The starting design is a 64-residue helical minibinder, and the modelling cannot place it reliably anywhere on its target, a DUF2203 domain-containing protein from a Gemmatimonadota bacterium. All structures and binding effects described here are computed, and none has been measured.

Target sequence: MTRKSDVRFFTVEEANRTLPLVSRIMADIVEENDRLQELLPTLKEARMRARRNPAASEELEVLRADVATISARLEGYLKELGQIGCVFKGPQGLVDFYSMREGRPIYLCWRYGEDQVRYWHELNGGFSGRLELESELMTSS

Starting binder sequence: SSREELREALREFIEALIKNGKIEGLRVLRRILERFREAARKNGSEYDSILRLLERLYEVLSRQ

The predicted pose of the binder on its target:
Amino acid sequence: MTRKSDVRFFTVEEANRTLPLVSRIMADIVEENDRLQELLPTLKEARMRARRNPAASEELEVLRADVATISARLEGYLKELGQIGCVFKGPQGLVDFYSMREGRPIYLCWRYGEDQVRYWHELNGGFSGRLELESELMTSS
Amino acid sequence: SSREELREALREFIEALIKNGKIEGLRVLRRILERFREAARKNGSEYDSILRLLERLYEVLSRQ
């Protein structure tokens, strides 16, 4: 990360053009996160068994390796999002795009599964503070 | 290095996609793949993670 071109600003149209790629990357992230969540109870149980019986530590080591593999894949996918210039905001599928609104920076907000970028929020507003883009245009016809 | 060149090519593709849309993005991406597949075959780096990403992106976009 350097000072030079680490922040890309998107129009709504530009952000929407990336969604085929962003959606595919997010599908992979969601899938790997689901696998991780499924492993956590097993990992906890294996940790308890290894504490009680040191001979059971091989199972724990295998599970730790599986978690490390998933984490490395997730890190790679996050790098792919960074190459596009959007910002990962959560494993539930939240992605922000820097944009400009009335001369100030804001985030365009998209959630995996939405068919297009329809929302924005202030830089510190988060998903819960997002507003619909069309809400400010109110029917013009 | 060829990995640095691929990273720059990925950047070039993403810029074309964002600024000019899917059709121009695909044209740029096809040219990049043609260029780097030949080099990768000769150097045995055809499984480079960036090249695999570019091929995957081409398949995704060409189906849209």

Each round mutates the parent, meaning the best binder so far, and compares the variant with it.

## Round 1: I14→H and L17→M

Two aliphatic residues in binder helix 1 become histidine and methionine. Neither has assignable contacts in the parent. Predicted affinity after these mutations stands below the parent's. Placement remains uncertain, so contacts cannot explain the loss, and the parent is kept.

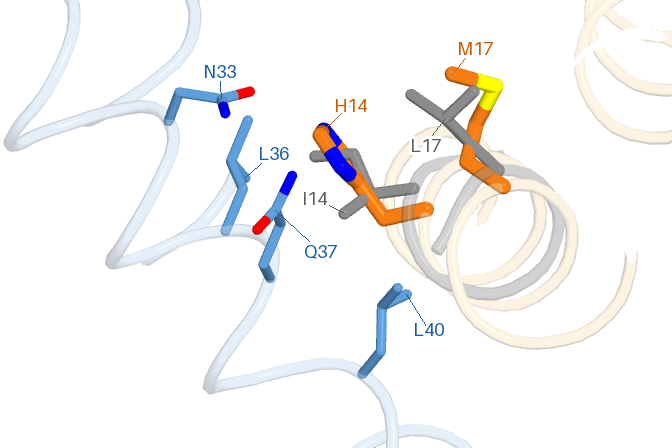
I14→H and L17→M near target N33, L36, Q37 and L40, with the parent laid onto the variant's pose, old side chains in gray, new ones in orange and target residues in blue. In every panel, a dashed line is a polar contact in that particular model; a bond that most other predictions lack is treated as absent in the text.

## Round 2: R3→E

This mutation reverses a charge near the binder's N terminus, where the arginine has no defined partner. The predicted outcome is essentially no change in affinity. The variant also lacks a settled binding mode and is not adopted.

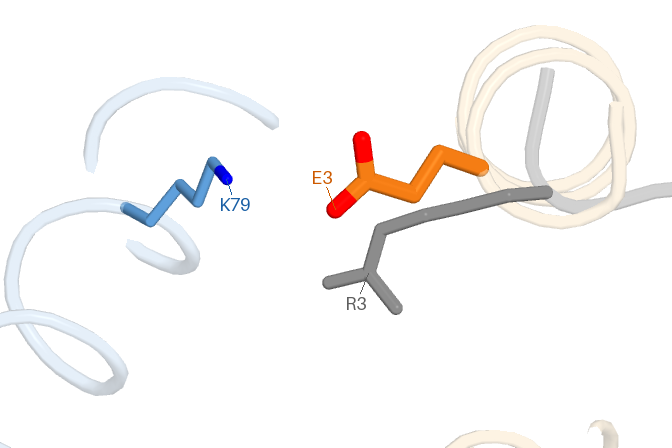
R3→E near target K79, with the parent laid onto the variant's pose.

## Round 3: I14→S and K19→Y

Helix 1 receives a small polar residue and an aromatic one, at positions whose contacts are undetermined. The computed verdict is a loss. With neither design reliably placed, no structural cause can be given, and the starting design remains the parent.

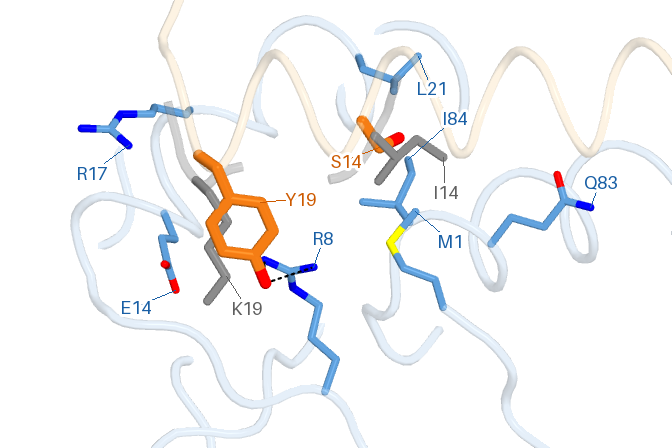
I14→S and K19→Y with target R8, E14, R17, L21 and I84.

## Round 4: E15→D and I18→A

Two helix 1 side chains, neither with an established partner, are shortened, and the acidic one keeps its charge. Predicted affinity stands far above the parent's, and both mutations are carried forward.

The binder now takes a well-defined position. Its D15 forms a salt bridge with target R8, while its A18 rests against target E14 and makes a backbone hydrogen bond to target R17. Alanine plausibly lets the helix approach closely enough for that bond, and aspartate may hold its carboxylate at a suitable distance from the arginine. Their individual shares of the gain are unresolved.

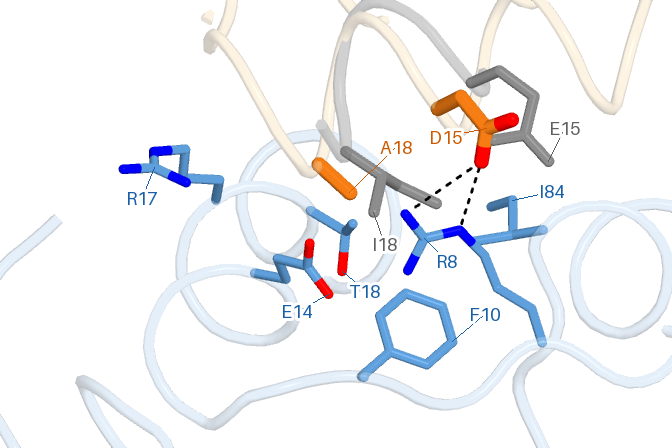
E15→D and I18→A with target R8, F10, E14, R17 and T18.

## Round 5: L6→F and F13→Y

Binder L6, which grazes target Q83, becomes aromatic, and binder F13, which lies against target L21, gains a hydroxyl. The predicted outcome is a large loss of affinity, and the parent stays. The defined binding mode disappears. A hydroxyl may be costly beside a nonpolar leucine, or the new ring at position 6 may crowd its neighbours.

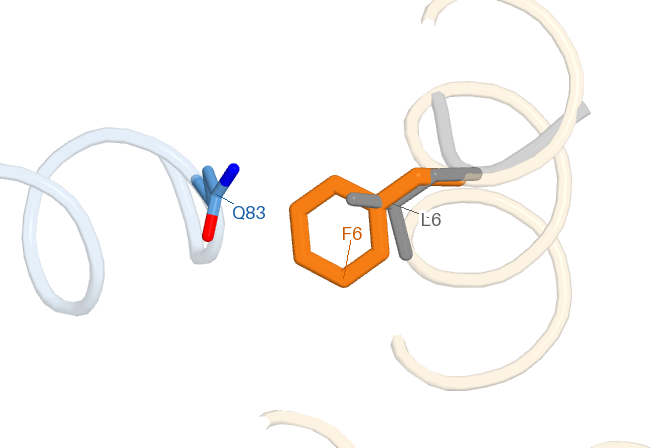
L6→F near target Q83, with the variant laid onto the parent's pose.

## Round 6: V60→I

Binder V60, in helix 3, contacts target L21 and R24, and the mutation lengthens it by one carbon. The computed verdict is a large gain, and the variant becomes the parent. I60 meets the same target residues, so it probably fills the space beside the leucine and the arginine's aliphatic stem more completely, while keeping valine's β-branched shape.

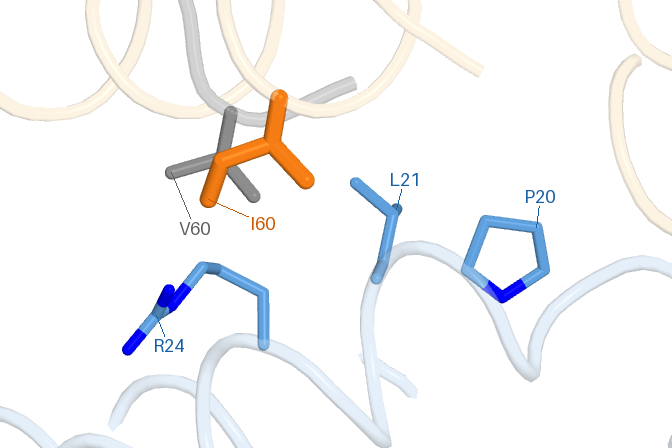
V60→I with target P20, L21 and R24.

## Round 7: R3→E

The charge reversal recurs in the current parent, where binder R3 has no persistent contact with the target. Predicted affinity stands far below the parent's, and arginine is retained.

E3 finds no lasting partner either. A close approach between the positive charges of binder K19 and target R8 disappears, which should if anything help, so the contacts do not explain the result. Comparison with round 2 shows that a mutation's predicted effect can depend on its background.

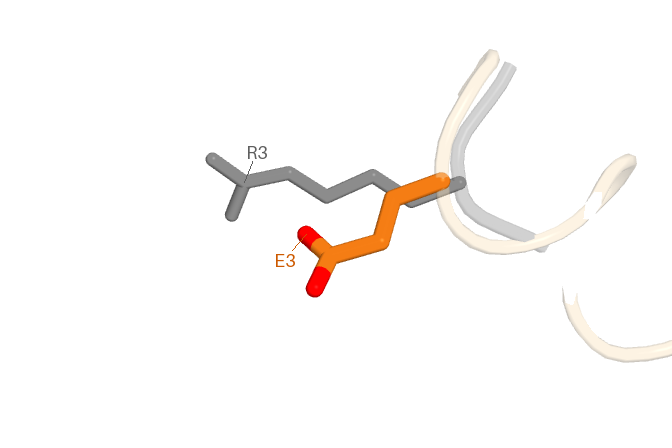
R3→E, with no target residue near enough to be drawn.

## Round 8: L17→A and K19→T

Binder L17 sits against target T18 and L21. Binder K19 lies near the like charge of target R8 and hydrogen-bonds through its backbone to target R17. The predicted outcome is a large loss of affinity, so neither mutation is kept. The variant cannot be placed with confidence. Removing the leucine's nonpolar bulk may outweigh any relief of repulsion, and threonine may also weaken the helix.

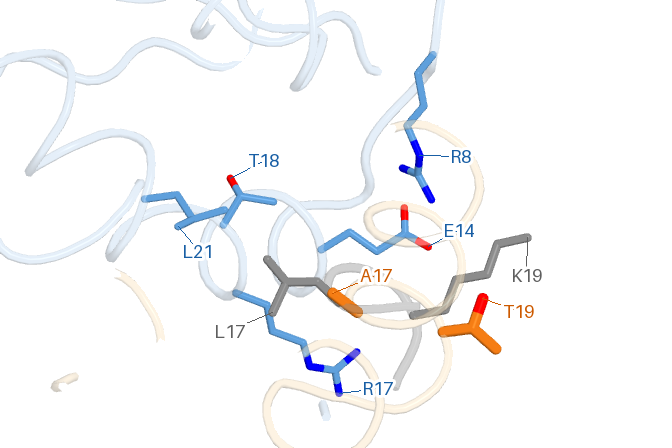
L17→A and K19→T near target R8, R17, T18 and L21, with the variant laid onto the parent's pose.

## Round 9: L17→A and L53→M

The same truncation beside target T18 and L21 is paired with a change at binder L53, which contacts target E80 from helix 3. The computed verdict is a large loss, leaving the parent in place. The binding mode is again undefined. The mutation shared with round 8 points to L17 as an important packing residue, although L17→A is not tested alone.

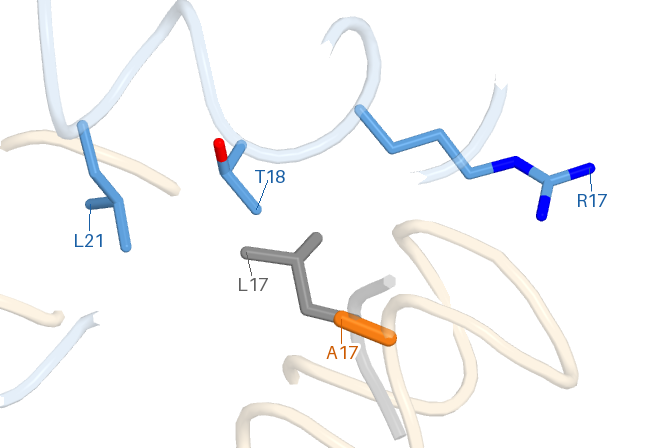
L17→A near target R17, T18 and L21, with the variant laid onto the parent's pose.

## Round 10: I60→M

An unbranched side chain of similar size replaces binder I60, the neighbour of target L21 and R24. Predicted affinity stands far below the parent's, and isoleucine stays. The variant has no dependable placement. Since both valine and methionine fare worse than isoleucine, the site appears to select for shape as well as size, and methionine's flexibility may add a cost.

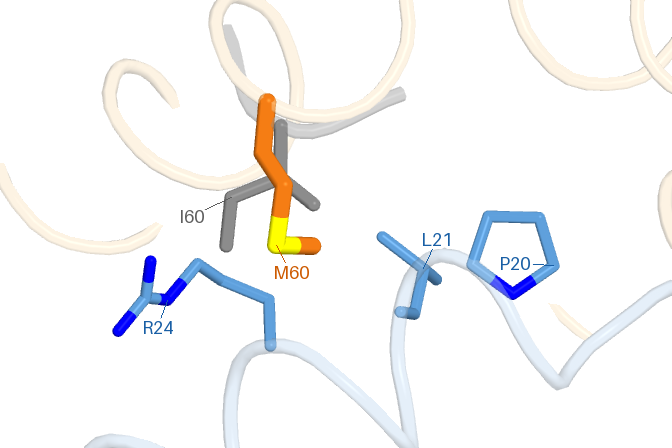
I60→M near target P20, L21 and R24, with the variant laid onto the parent's pose.

## Round 11: I14→N and G21→N

Asparagine replaces both binder I14, which leans on target I84, and the binder's loop residue G21, which brushes target R17. The predicted outcome is a large loss of affinity, and the pair is discarded. No reliable interface remains. A polar amide probably suits the target isoleucine poorly, in keeping with the losses of the histidine and serine variants, but the loop may also need glycine's flexibility.

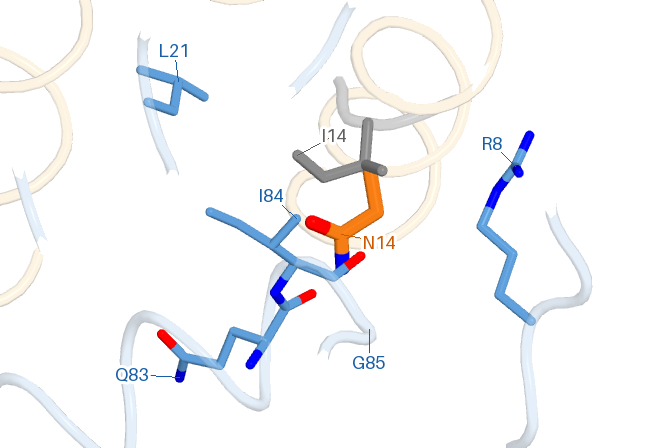
I14→N near target R8, L21, Q83 and I84, with the variant laid onto the parent's pose.

## Round 12: A18→M and L61→E

Binder A18, close against target E14 and R17, is enlarged, and binder L61, in light contact with target L21 from helix 3, becomes acidic. The computed verdict is a large loss, and the parent is unchanged. The variant's position is uncertain. Methionine could push helix 1 away, while glutamate would bring a charge beside a nonpolar surface.

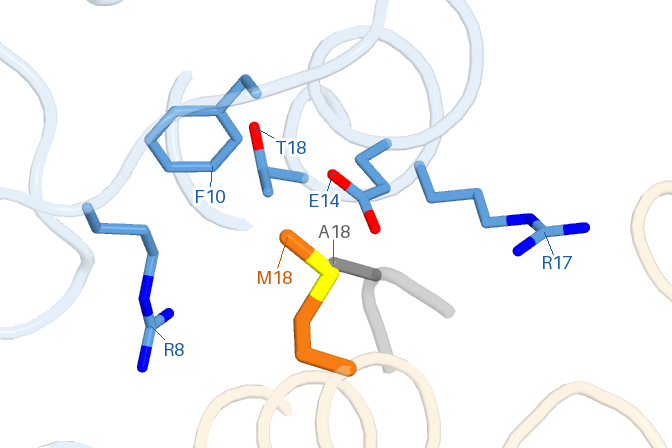
A18→M with target R8, F10, E14, R17 and T18.

## Round 13: N20→K

Binder N20, at the end of helix 1, only skims target R17, and the mutation gives it a positive charge. Predicted affinity stands about level with that of the parent, which is retained. The lysine's contact is just as marginal, and binder I14 picks up a contact with target R8. Position 20 is probably exposed enough for the charge to remain in solvent.

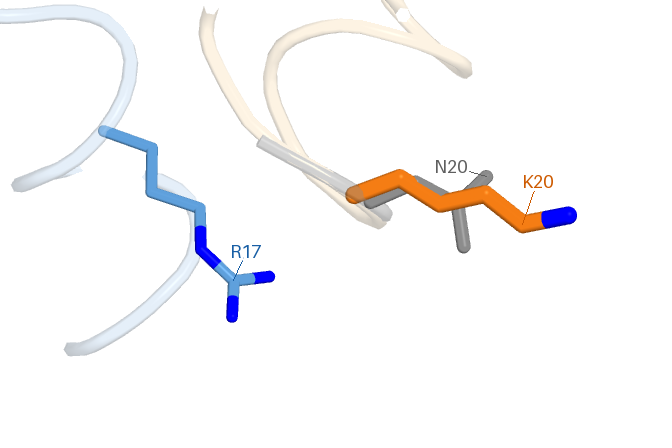
N20→K beside target R17.

## Round 14: L17→T and Q64→I

Binder L17, against target T18 and L21, becomes smaller and more polar, while the binder's terminal Q64, against target P20, becomes hydrophobic. The predicted outcome is a large loss of affinity, and both mutations are dropped. The modelling no longer settles on an interface. Lost leucine packing would fit the earlier results, though the terminal change may contribute.

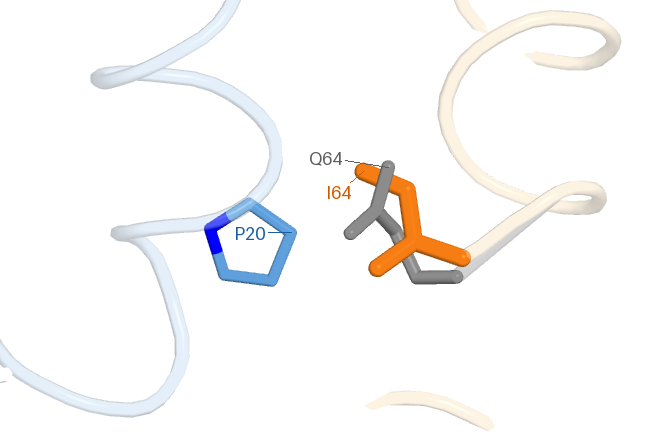
Q64→I near target P20, with the variant laid onto the parent's pose.

## Round 15: L10→F and L61→N

Binder L10 contacts target Q83 from helix 1, and binder L61 just reaches target L21. The computed verdict on replacing them is a large loss, so the parent stays. New contacts cannot be assigned. The ring may be too bulky at position 10, or position 61 may tolerate polarity poorly, as round 12 also allows.

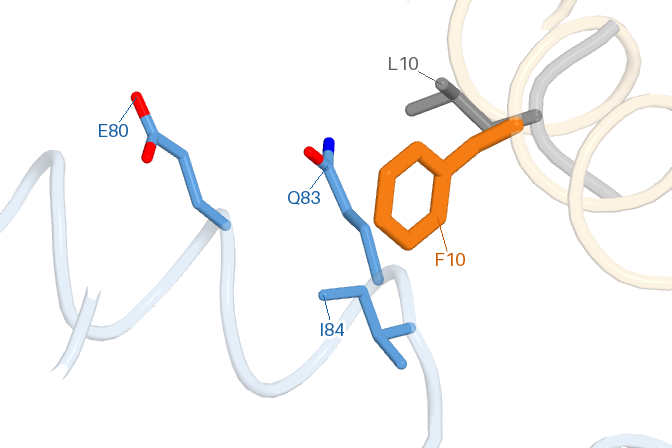
L10→F near target E80, Q83 and I84, with the variant laid onto the parent's pose.

## Round 16: A18→R

A long cationic side chain replaces binder A18, which adjoins target E14 and bonds through its backbone to target R17. Predicted affinity stands far below the parent's, and alanine is kept. Although arginine could in principle pair with the glutamate, the binder loses its defined position. Target R8 and R17 may repel it, but lack of room is the simpler inference, as it also fits the isoleucine and methionine variants.

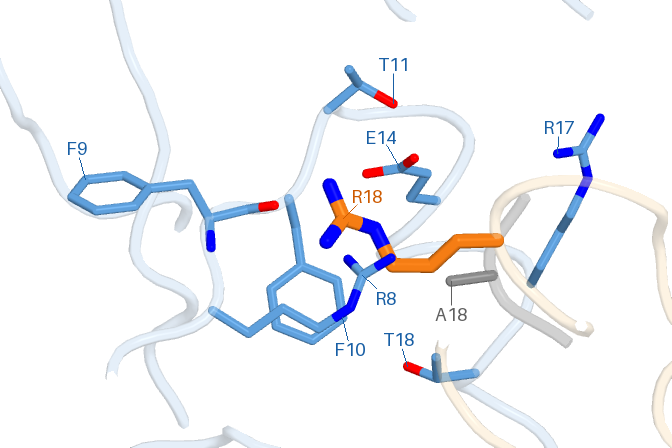
A18→R near target R8, F10, E14 and R17, with the variant laid onto the parent's pose.

## Round 17: L26→I and L57→A

Binder L26, in helix 2, has no sustained contact with the target, and binder L57, in helix 3, makes only glancing contact with target L21. The predicted outcome is a gain of affinity, and both mutations enter the parent.

I26 still has no regular target partner, but A57 now sits firmly against target L21. Elsewhere, binder I14 gains contact with target R8, binder S49 with target K79 and binder L53 with target Q83. The smaller residue may let helix 3 settle closer, although an effect of I26 on the binder's own packing cannot be excluded.

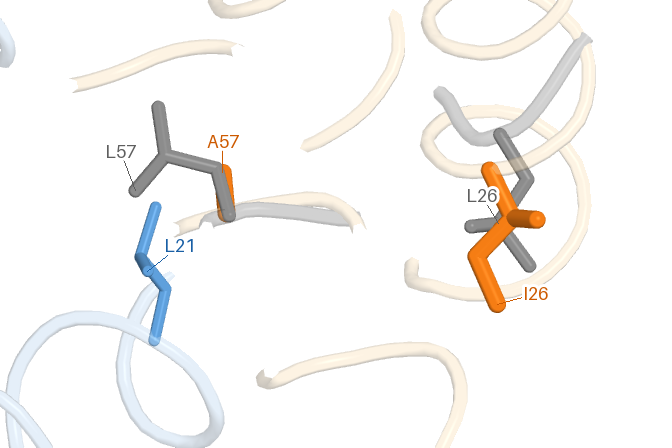
L26→I and L57→A with target L21.

## Round 18: L17→R and I50→V

Binder L17, which covers target T18 and L21, becomes charged, and binder I50, which grazes target Q83 from helix 3, is shortened. The computed verdict is a large loss, and the parent is kept. The variant has no clear binding mode, plausibly because burying a charge against the target leucine is costly. The valine's contribution is unknown.

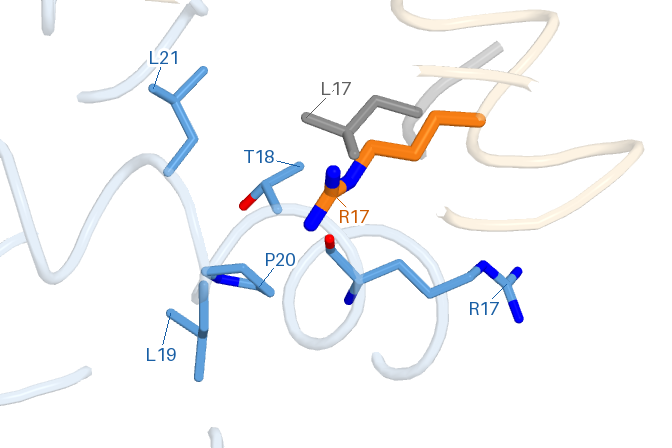
L17→R near target R17, T18, P20 and L21, with the variant laid onto the parent's pose.

## Round 19: K22→V

Binder K22, in helix 2, has no consistent partner on the target. Predicted affinity after its replacement stands below the parent's, and lysine is retained. V22 gains a contact with target P20, which does not account for the loss. Valine's low helix propensity or the removal of a charge may be responsible.

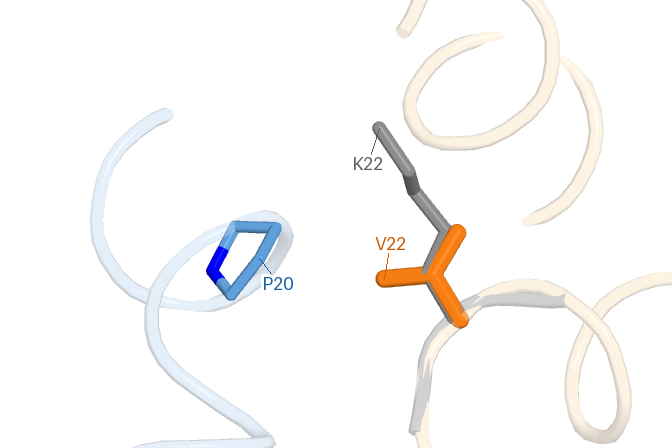
K22→V beside target P20.

## The final design and its interface

The best design overall comes from round 17 and carries E15→D, I18→A, L26→I, L57→A and V60→I. Its predicted affinity is far above that of the starting design, and its interface is modelled with confidence.

Final binder sequence: SSREELREALREFIDALAKNGKIEGIRVLRRILERFREAARKNGSEYDSILRLLERAYEILSRQ

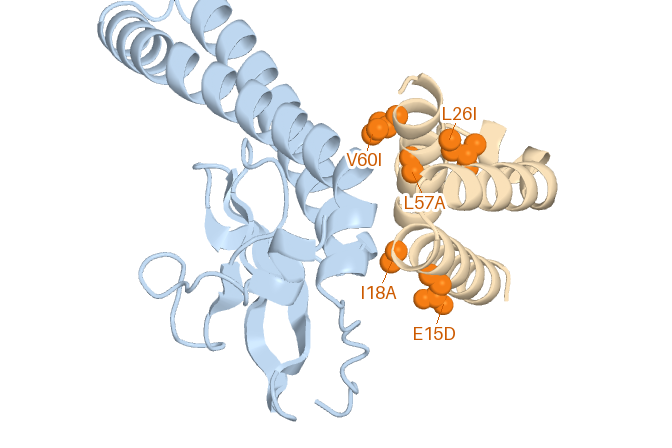
The final complex, with the target in pale blue, the binder in pale orange and side chains that differ from the start as orange spheres.

The predictions favor a binder that surrounds target L21 with nonpolar side chains: F13 and L17 from helix 1, and A57, I60 and L61 from helix 3. Isoleucine at binder position 60 has the most direct support, from single mutations. Leucine at binder position 17 and isoleucine at 14, the latter against target I84 and R8, are also favored, though their replacements always came with a second mutation. Alanine is favored at binder position 18, whose backbone bonds to target R17, and probably at 57.

Polar contacts border this patch. Binder D15 pairs with target R8, binder R56 forms salt bridges with target D28 and E80 while lying against target Y77, and binder Q64 hydrogen-bonds to the backbone of target P20. Binder L10, S49 and L53 together cover target K79, E80 and Q83. Binder R56 and S49 are never mutated, so their roles rest on the modelled structure alone.

The predictions argue against bulk at binder position 18, methionine at 60 and, for unexplained reasons, glutamate at 3 or valine at 22. Less directly, they disfavor polar or charged residues at 14, 17 and 61. Overall they favor closely fitted hydrophobic side chains around target L21, small residues where the helices approach the target, and complementary charges at the rim.